Engineer: The target is a putative quinol monooxygenase from Pseudomonadota, possibly just one domain of it.

Target sequence: MIKMTLSALALGLAGVGVTTIPAAAQTPAPTYRQLDAGEHALVVRFTVLPEQRENFLRVMKARIADSRTHPAVVDFRILATADPLVFQGFESFTSRAAFQEFARTPQSHAFLTEMKSILARYLEVSFLTPLP

Starting minibinder: MRRLSRRDRRLLKRALRRAVRARRRGRPARVVEQSDDALIIVVEDPATDKFMVMIYVTPDGDPDDFETDFLDLTLEEAEELLAA

Co-folded model of the target and the binder:
């Protein structure tokens, strides 16, 4: 049995002509920034029980909405992975103290309480600092 | 920490022992311990080169009555707490 690689798009097309788009019609380029010195960041891995996946998504949707109302939060991105039961979060805050104030809120306590019955394994957290 | 039960103090010590052991083995601490009424998180804080310890307690299992504390512990301070 010959192993087949499904690498699509092996076609090398030479660029033919350059089309300029008027500046007024162009979609703005996305912007990004590095975190500033003093900002606090963390990554979180959520591994959920199969029977709790829909509950996780519902609870997480509410958590994301709550995070948008808090001035401490810079980023609050929760991402799916190739494993349907594993999700990765990247969270960042204006400062270490701002993170702690966010963590002290009733909404943060409620979230962590709900995770006790949703997660298949303990929450996995790593703290990060901005590059110099 | 004035409000930790004997059970929750033991849970905190277990979390700290795991964090200290990880650090001594050259690995970052990434520890979570939990019980019905407590969640203890110990992670390396690269901004301070200390453990950040988050202690979430729900006394008597009441989700509406909660307390969160943070400790910043050097390796030495964590070891002193374990020895006490």
């Amino acid at each position: 049995m010959i192993k087949m690689t499904l690498s699509a798009l092996a076609l090398g097309l030479a660029g033919v002509g350059v089309t300029t788009i008027p500046a007024a019609a162009q979609t703005p380029a996305p912007t990004y920034r590095q975190l500033d010195a003093g900002e606090h960041a963390l990554v979180v891995r959520f591994t959920v029980l199969p029977e709790q996946r829909e509950n996780f998504l519902r609870v997480m949707k509410a958590r994301i909405a709550d995070s948008r109302t808090h001035p401490a939060v810079v980023d609050f991105r929760i991402l799916a992975t190739a494993d349907p039961l594993v999700f990765q979060g990247f969270e960042s805050f204006t400062s270490r103290a701002a993170f702690q104030e966010f963590a002290r809120t009733p909404q943060s306590h409620a979230f962590l309480t709900e995770m006790k019955s949703i997660l298949a394994r303990y929450l996995e957290v790593s703290f990060l600092t901005p590059l110099p | 920490m004035r409000r930790l039960s004997r059970r929750d103090r033991r849970l905190l010590k277990r979390a700290l022992r795991r964090a200290v052991r990880a650090r001594r083995r050259g690995r970052p601490a990434r520890v979570v311990e939990q019980s019905d009424d407590a969640l203890i998180i110990v992670v390396e804080d690269p901004a301070t080169d200390k453990f950040m310890v988050m202690i979430y307690v729900t006394p008597d299992g009441d989700p509406d009555d909660f307390e969160t504390d943070f400790l910043d512990l050097t390796l030495e301070e964590a070891e002193e707490l374990l020895a006490a």

Where does the binder sit?

Analyst: Its strands lie against the target's helical stretch from Arg96 to Lys116 and a strand region from Tyr122 to Phe127. The binder has 84 residues, so any higher number belongs to the target. All structures here are modeled, and every effect on binding is a prediction drawn from them.

Engineer: Every substitution is in the binder, and each mutant faces the incumbent, the best design so far. What about threonine in place of Pro46?

Analyst: It is computed to be strongly unfavorable. This loop proline rests against Phe127, Leu128 and Thr129, and the mutant has no reliable placement. Proline's rigid ring may hold the loop in shape.

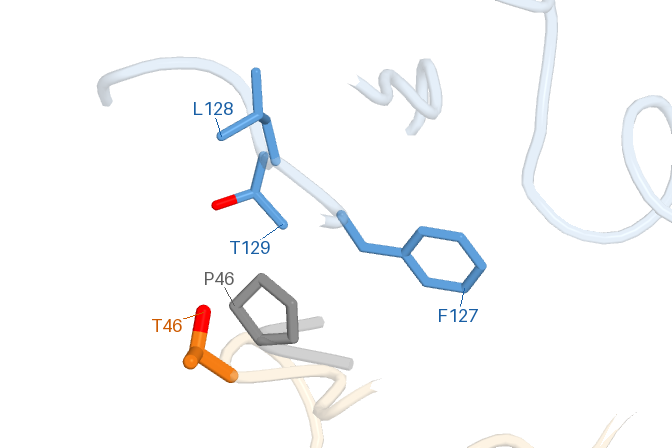
Threonine in place of Pro46, overlaid on the earlier pose near Phe127, Leu128 and Thr129, with the old side chain gray, the new orange and target residues blue. Throughout, dashed lines are the polar contacts of just the one model drawn; the description keeps to bonds found in a majority of the models.

Engineer: And isoleucine in place of Ser35?

Analyst: That is computed to be unfavorable. Ser35, in the first strand, makes a backbone hydrogen bond to Lys116, whereas isoleucine only grazes it. The binder's Asp36 picks up such a bond, but Pro46 leaves Thr129. The branched side chain may shift the strand.

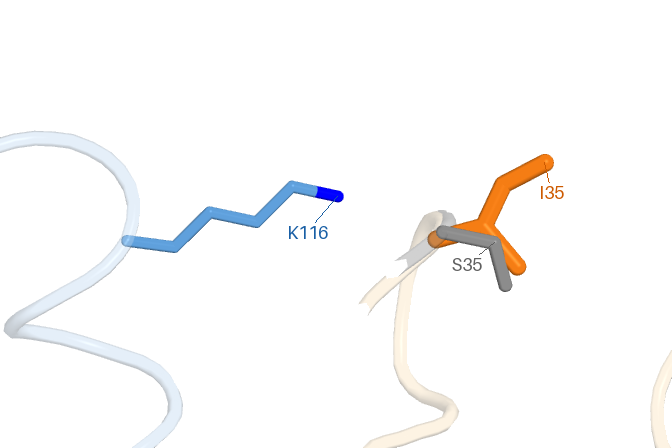
Isoleucine in place of Ser35, with target Lys116.

Engineer: Glycine in place of Ala38, with isoleucine in place of Thr68?

Analyst: The pair is computed to be unfavorable. Position 38, in the second strand, hardly reaches Lys116 either way. In the fourth strand, isoleucine adds Ala103 to threonine's contact with Arg104. However, Ser35 loses its bond to Lys116, Leu39 leaves Leu112, and Asp45 leaves Phe127. Neither substitution can be blamed individually.

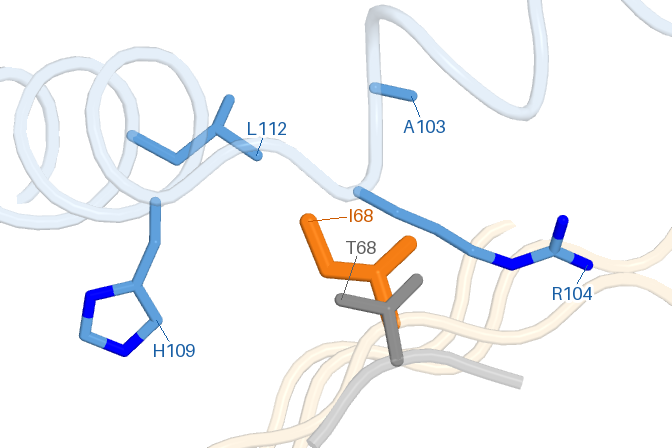
Isoleucine in place of Thr68, with target Ala103, Arg104, His109 and Leu112.

Engineer: Tyrosine in place of Glu44?

Analyst: This is computed to be favorable, and the mutant becomes the incumbent. Both side chains only brush Phe127 from the second strand, so the benefit looks indirect. Arg30 gains contact with Val125, Ile41 with Leu112 and Met52 with Gln100, while Pro46 loses Thr129. Tyrosine suits strands and may steady the sheet.

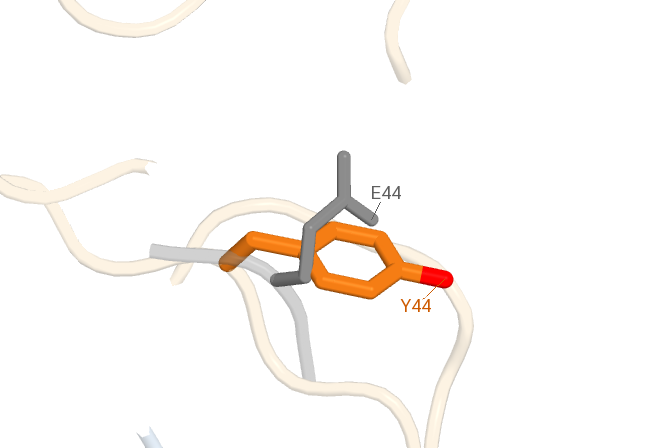
Tyrosine in place of Glu44, with no target residue close enough to draw.

Engineer: Phenylalanine in place of Met54?

Analyst: The substitution is computed to be strongly unfavorable. Met54 reaches from the third strand to Phe99, and with phenylalanine the docking becomes uncertain. A rigid ring may not fit where a flexible chain does.

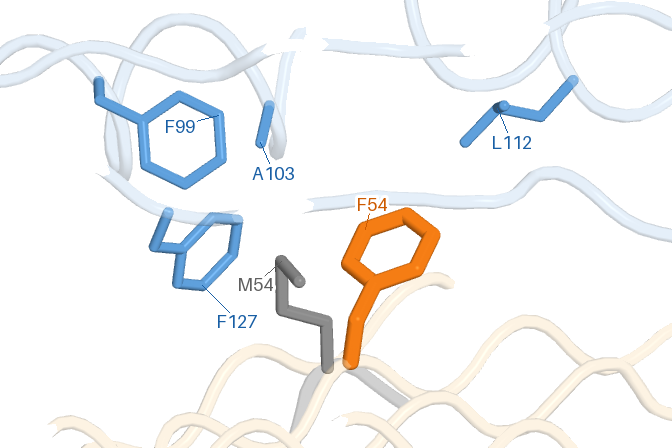
Phenylalanine in place of Met54, with target Phe99, Ala103, Leu112 and Phe127.

Engineer: Methionine in place of Ile41?

Analyst: Against this incumbent, it is computed to be highly unfavorable. Ile41 meets Leu112 from the second strand, but the mutant finds no dependable position. Both residues are hydrophobic, and the contacts leave the drop unexplained.

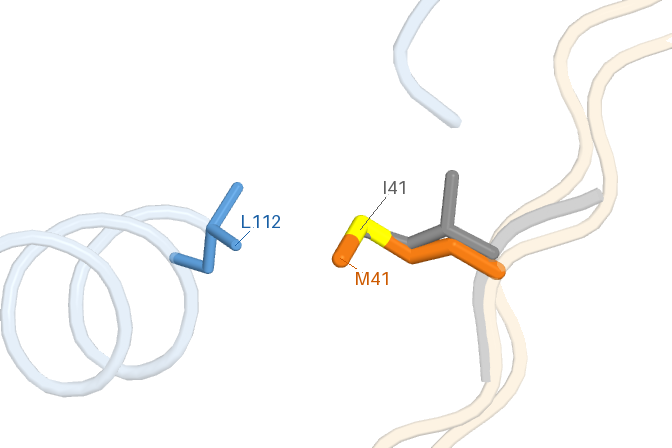
Methionine in place of Ile41, overlaid on the earlier pose beside target Leu112.

Engineer: Isoleucine in place of Thr48?

Analyst: Here it is computed to be strongly unfavorable. Thr48 lies in a loop against Arg96. The mutant cannot be placed with confidence, so there are no new contacts to show why.

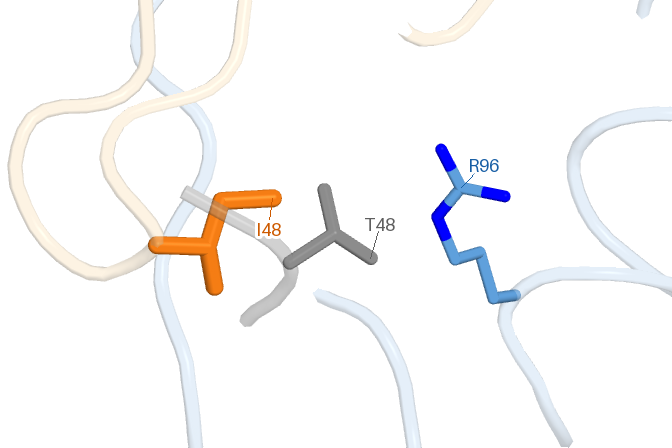
Isoleucine in place of Thr48, overlaid on the earlier pose beside target Arg96.

Engineer: Isoleucine in place of Leu39, plus leucine in place of Lys50?

Analyst: Together they are computed to be very unfavorable. Leu39 touches Leu112, while Lys50, in the third strand, has no lasting target contact. The mutant's arrangement is uncertain, and either substitution, or both, could be responsible.

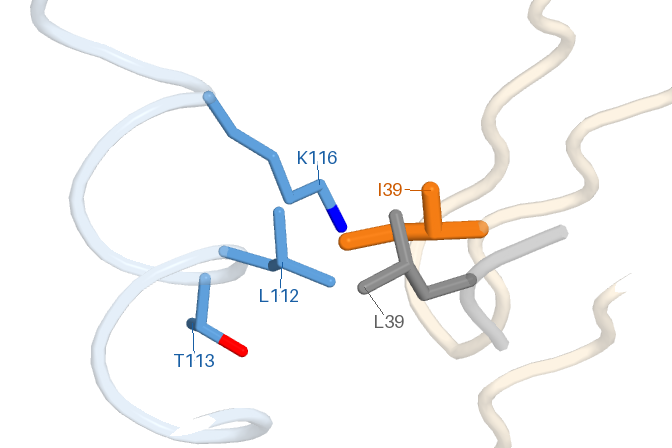
Isoleucine in place of Leu39, with target Leu112, Thr113 and Lys116.

Engineer: Glutamate in place of Thr58?

Analyst: It is computed to be strongly unfavorable. This loop threonine only skims His109, yet the mutant has no trustworthy docking. A longer, charged side chain may disturb the loop, though so faint a contact explains little.

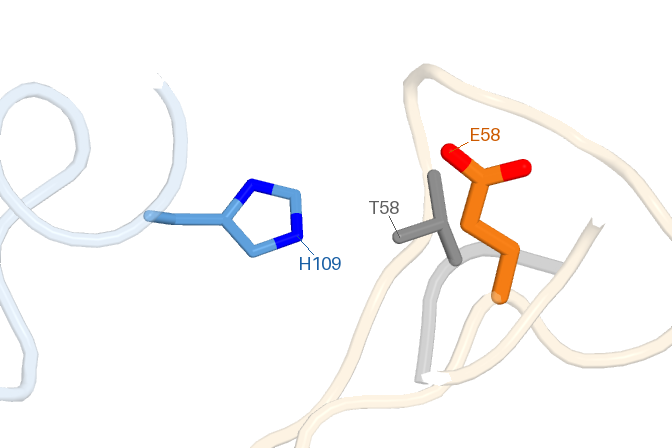
Glutamate in place of Thr58, overlaid on the earlier pose near target His109.

Engineer: Lysine in place of Tyr44?

Analyst: That is computed to be sharply unfavorable, so tyrosine stays. It scarcely meets Phe127, but with lysine the complex is poorly defined. Tyrosine outdoes both glutamate and lysine, suggesting that an uncharged ring supports the binder's own structure here.

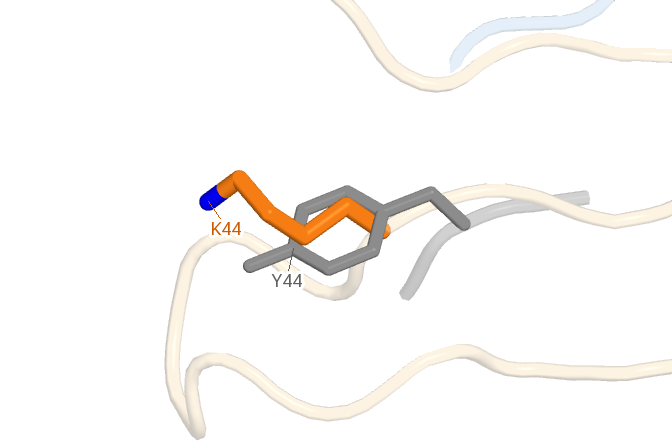
Lysine in place of Tyr44, with no target residue near enough to show.

Engineer: Glycine in place of Ala29, and phenylalanine in place of Tyr56?

Analyst: This mutant is computed to be strongly unfavorable, and its placement is unreliable. Ala29, in the first strand, makes no persistent target contact. Tyr56, in the third, lies against Ala103, His109 and Leu112 and hydrogen-bonds to the Ala103 backbone. Phenylalanine lacks the hydroxyl for that bond, and glycine can loosen a strand, so either could contribute.

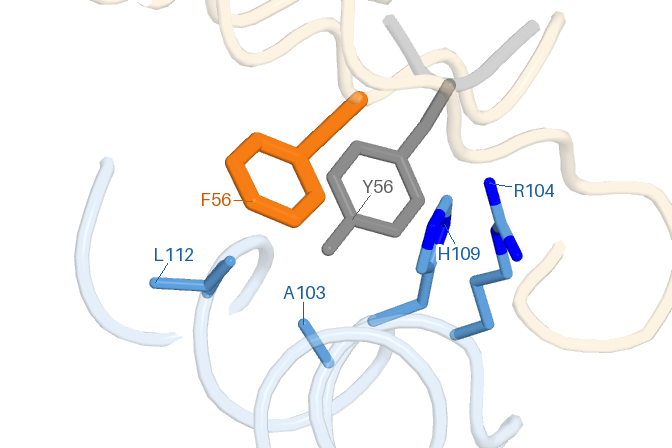
Phenylalanine in place of Tyr56, with target Ala103, Arg104, His109 and Leu112.

Engineer: Serine in place of Arg30?

Analyst: Serine is computed to be favorable, giving a new incumbent. Arg30, in the first strand, touches Glu124 and Val125 and forms a salt bridge with Glu124, but it also sits near the target's positively charged Arg45. Serine keeps the Val125 contact and hydrogen-bonds to its backbone. That bond and relief from repulsion plausibly outweigh the lost bridge.

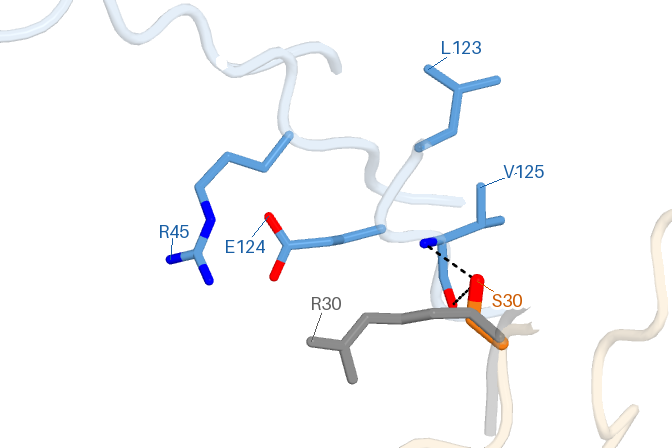
Serine in place of Arg30, with target Arg45, Leu123, Glu124 and Val125.

Engineer: Proline in place of Ile41, with glutamate in place of Asp45?

Analyst: The combination is computed to be strongly unfavorable. Proline gives up the Leu112 contact. Glutamate, also in the second strand, keeps aspartate's salt bridge to Arg96 and its contact with Phe127, but Pro46 leaves Phe127 and Thr48 leaves Arg96. Proline tends to disrupt strands, making it the likelier cause, though the pair cannot settle that.

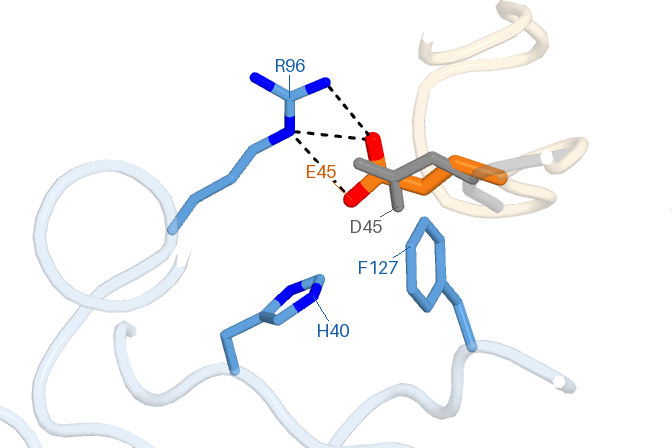
Glutamate in place of Asp45, with target His40, Arg96 and Phe127.

Engineer: Glutamine in place of Arg18, and asparagine in place of Gln34?

Analyst: They are computed to be about neutral, so the incumbent stands. Position 18, in the binder's first helix, loses Tyr122. In the first strand, the shorter asparagine hardly reaches Lys116, which Gln34 rests against, and Ser35 loses its bond to that lysine. These contacts seem dispensable here.

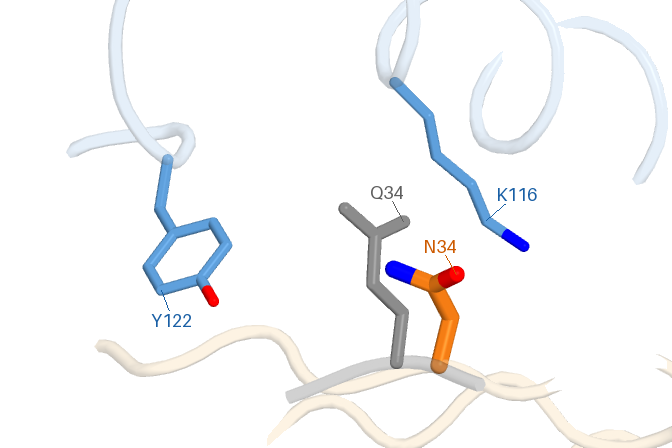
Asparagine in place of Gln34, with target Lys116 and Tyr122.

Engineer: Glutamate in place of Gln34?

Analyst: This is computed to be essentially neutral and is not kept. Glutamate still lies against Lys116, but no salt bridge appears despite the opposite charges, and the Ser35 backbone bond is lost.

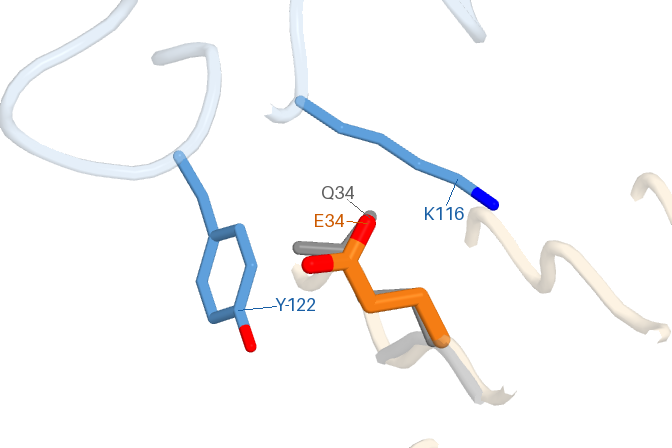
Glutamate in place of Gln34, with target Lys116 and Tyr122.

Engineer: Isoleucine in place of both Leu39 and Thr48?

Analyst: The pair is computed to be favorable and becomes the incumbent. Ile39 keeps Leu112 and adds Lys116, while Ile48 stays against Arg96. Both may benefit from the nonpolar stems of those charged side chains, but the credit cannot be divided. Each appeared in a much poorer mutant before Ser30 arrived, so context apparently matters.

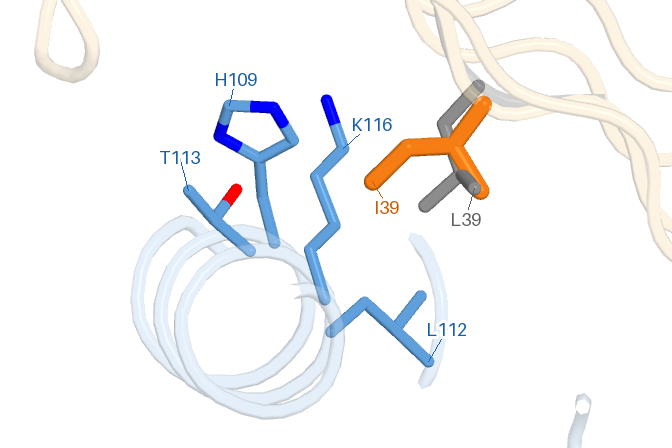
Isoleucine in place of Leu39, with target His109, Leu112, Thr113 and Lys116.

Engineer: Serine in place of Val32?

Analyst: It is computed to be roughly neutral, and valine stays. This first-strand position touches Tyr122 either way. Serine adds a hydrogen bond to the Leu123 backbone, and Ile39 reaches Tyr122, but the smaller nonpolar surface may offset those gains.

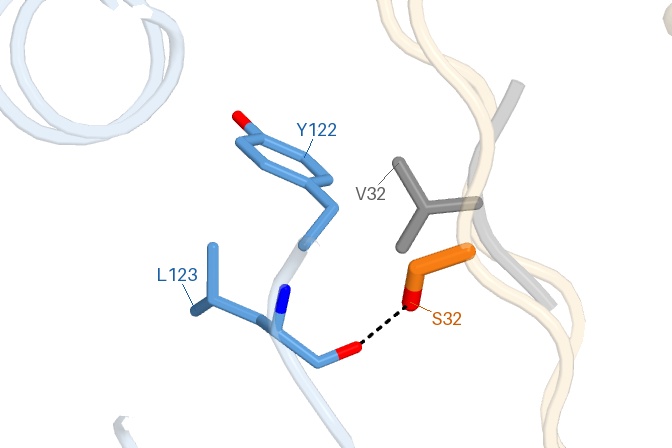
Serine in place of Val32, with target Tyr122 and Leu123.

Engineer: And methionine in place of Ile41, on this incumbent?

Analyst: Now it is computed to be about neutral, and isoleucine remains. Both contact Leu112. The earlier collapse therefore seems to reflect that background, which lacked Ser30, Ile39 and Ile48, more than any inherent misfit of methionine.

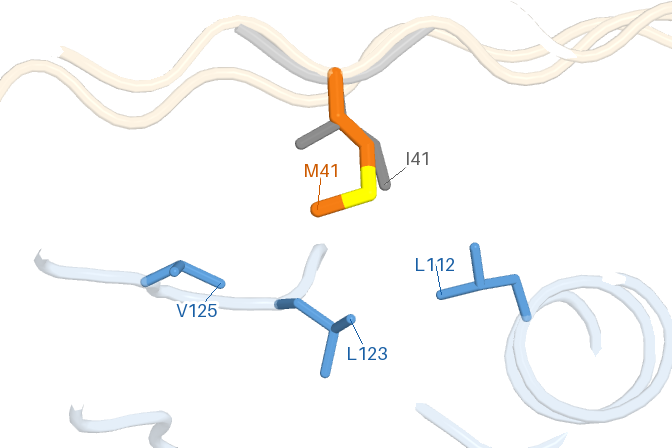
Methionine in place of Ile41, with target Leu112, Leu123 and Val125.

Engineer: Which design is best overall?

Analyst: The one carrying Ser30, Ile39, Tyr44 and Ile48. It is computed to be far more favorable than the start, with a confidently modeled interface.

Final sequence: MRRLSRRDRRLLKRALRRAVRARRRGRPASVVEQSDDAIIIVVYDPAIDKFMVMIYVTPDGDPDDFETDFLDLTLEEAEELLAA

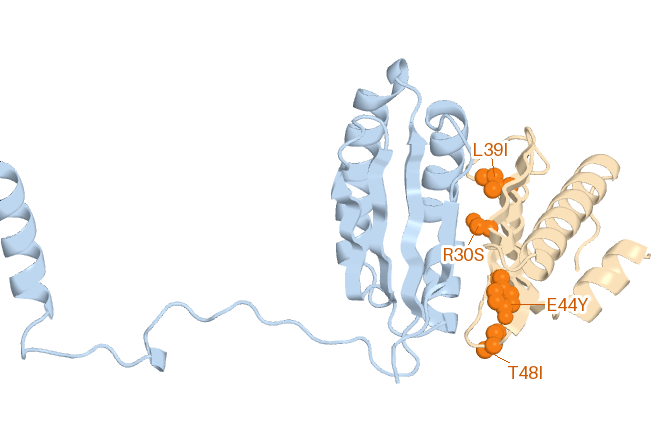
The final complex, with the target pale blue, the binder pale orange and side chains that differ from the start as orange spheres.

Engineer: What does this target want from a binder?

Analyst: The predictions favor a largely hydrophobic sheet. On the binder, Ile39 and Ile41 cover Leu112, Val43 meets Val125 and Phe127, and Met52 and Met54 meet Phe99. Aromatic Tyr56, Phe66 and Phe70 lie along the target from Gln100 to His109, with Tyr56 also bonding to the Ala103 backbone. Acidic Asp45 and Asp72 pair with Arg96, with Ile48 alongside. Position 30 favors a small polar residue that bonds to the Val125 backbone, and position 44 favors tyrosine despite its minimal contact.

They disfavor positive charge near the target's Arg45 and, in the backgrounds tried, threonine at binder position 46, isoleucine at 35, lysine at 44, phenylalanine at 54 and glutamate at 58. Glycine or proline in the strands appears only in poorer double mutants, so that caution is tentative. Positions 32 and 34 tolerate some change, while predicted effects at 39, 41 and 48 appear to depend on the rest of the binder.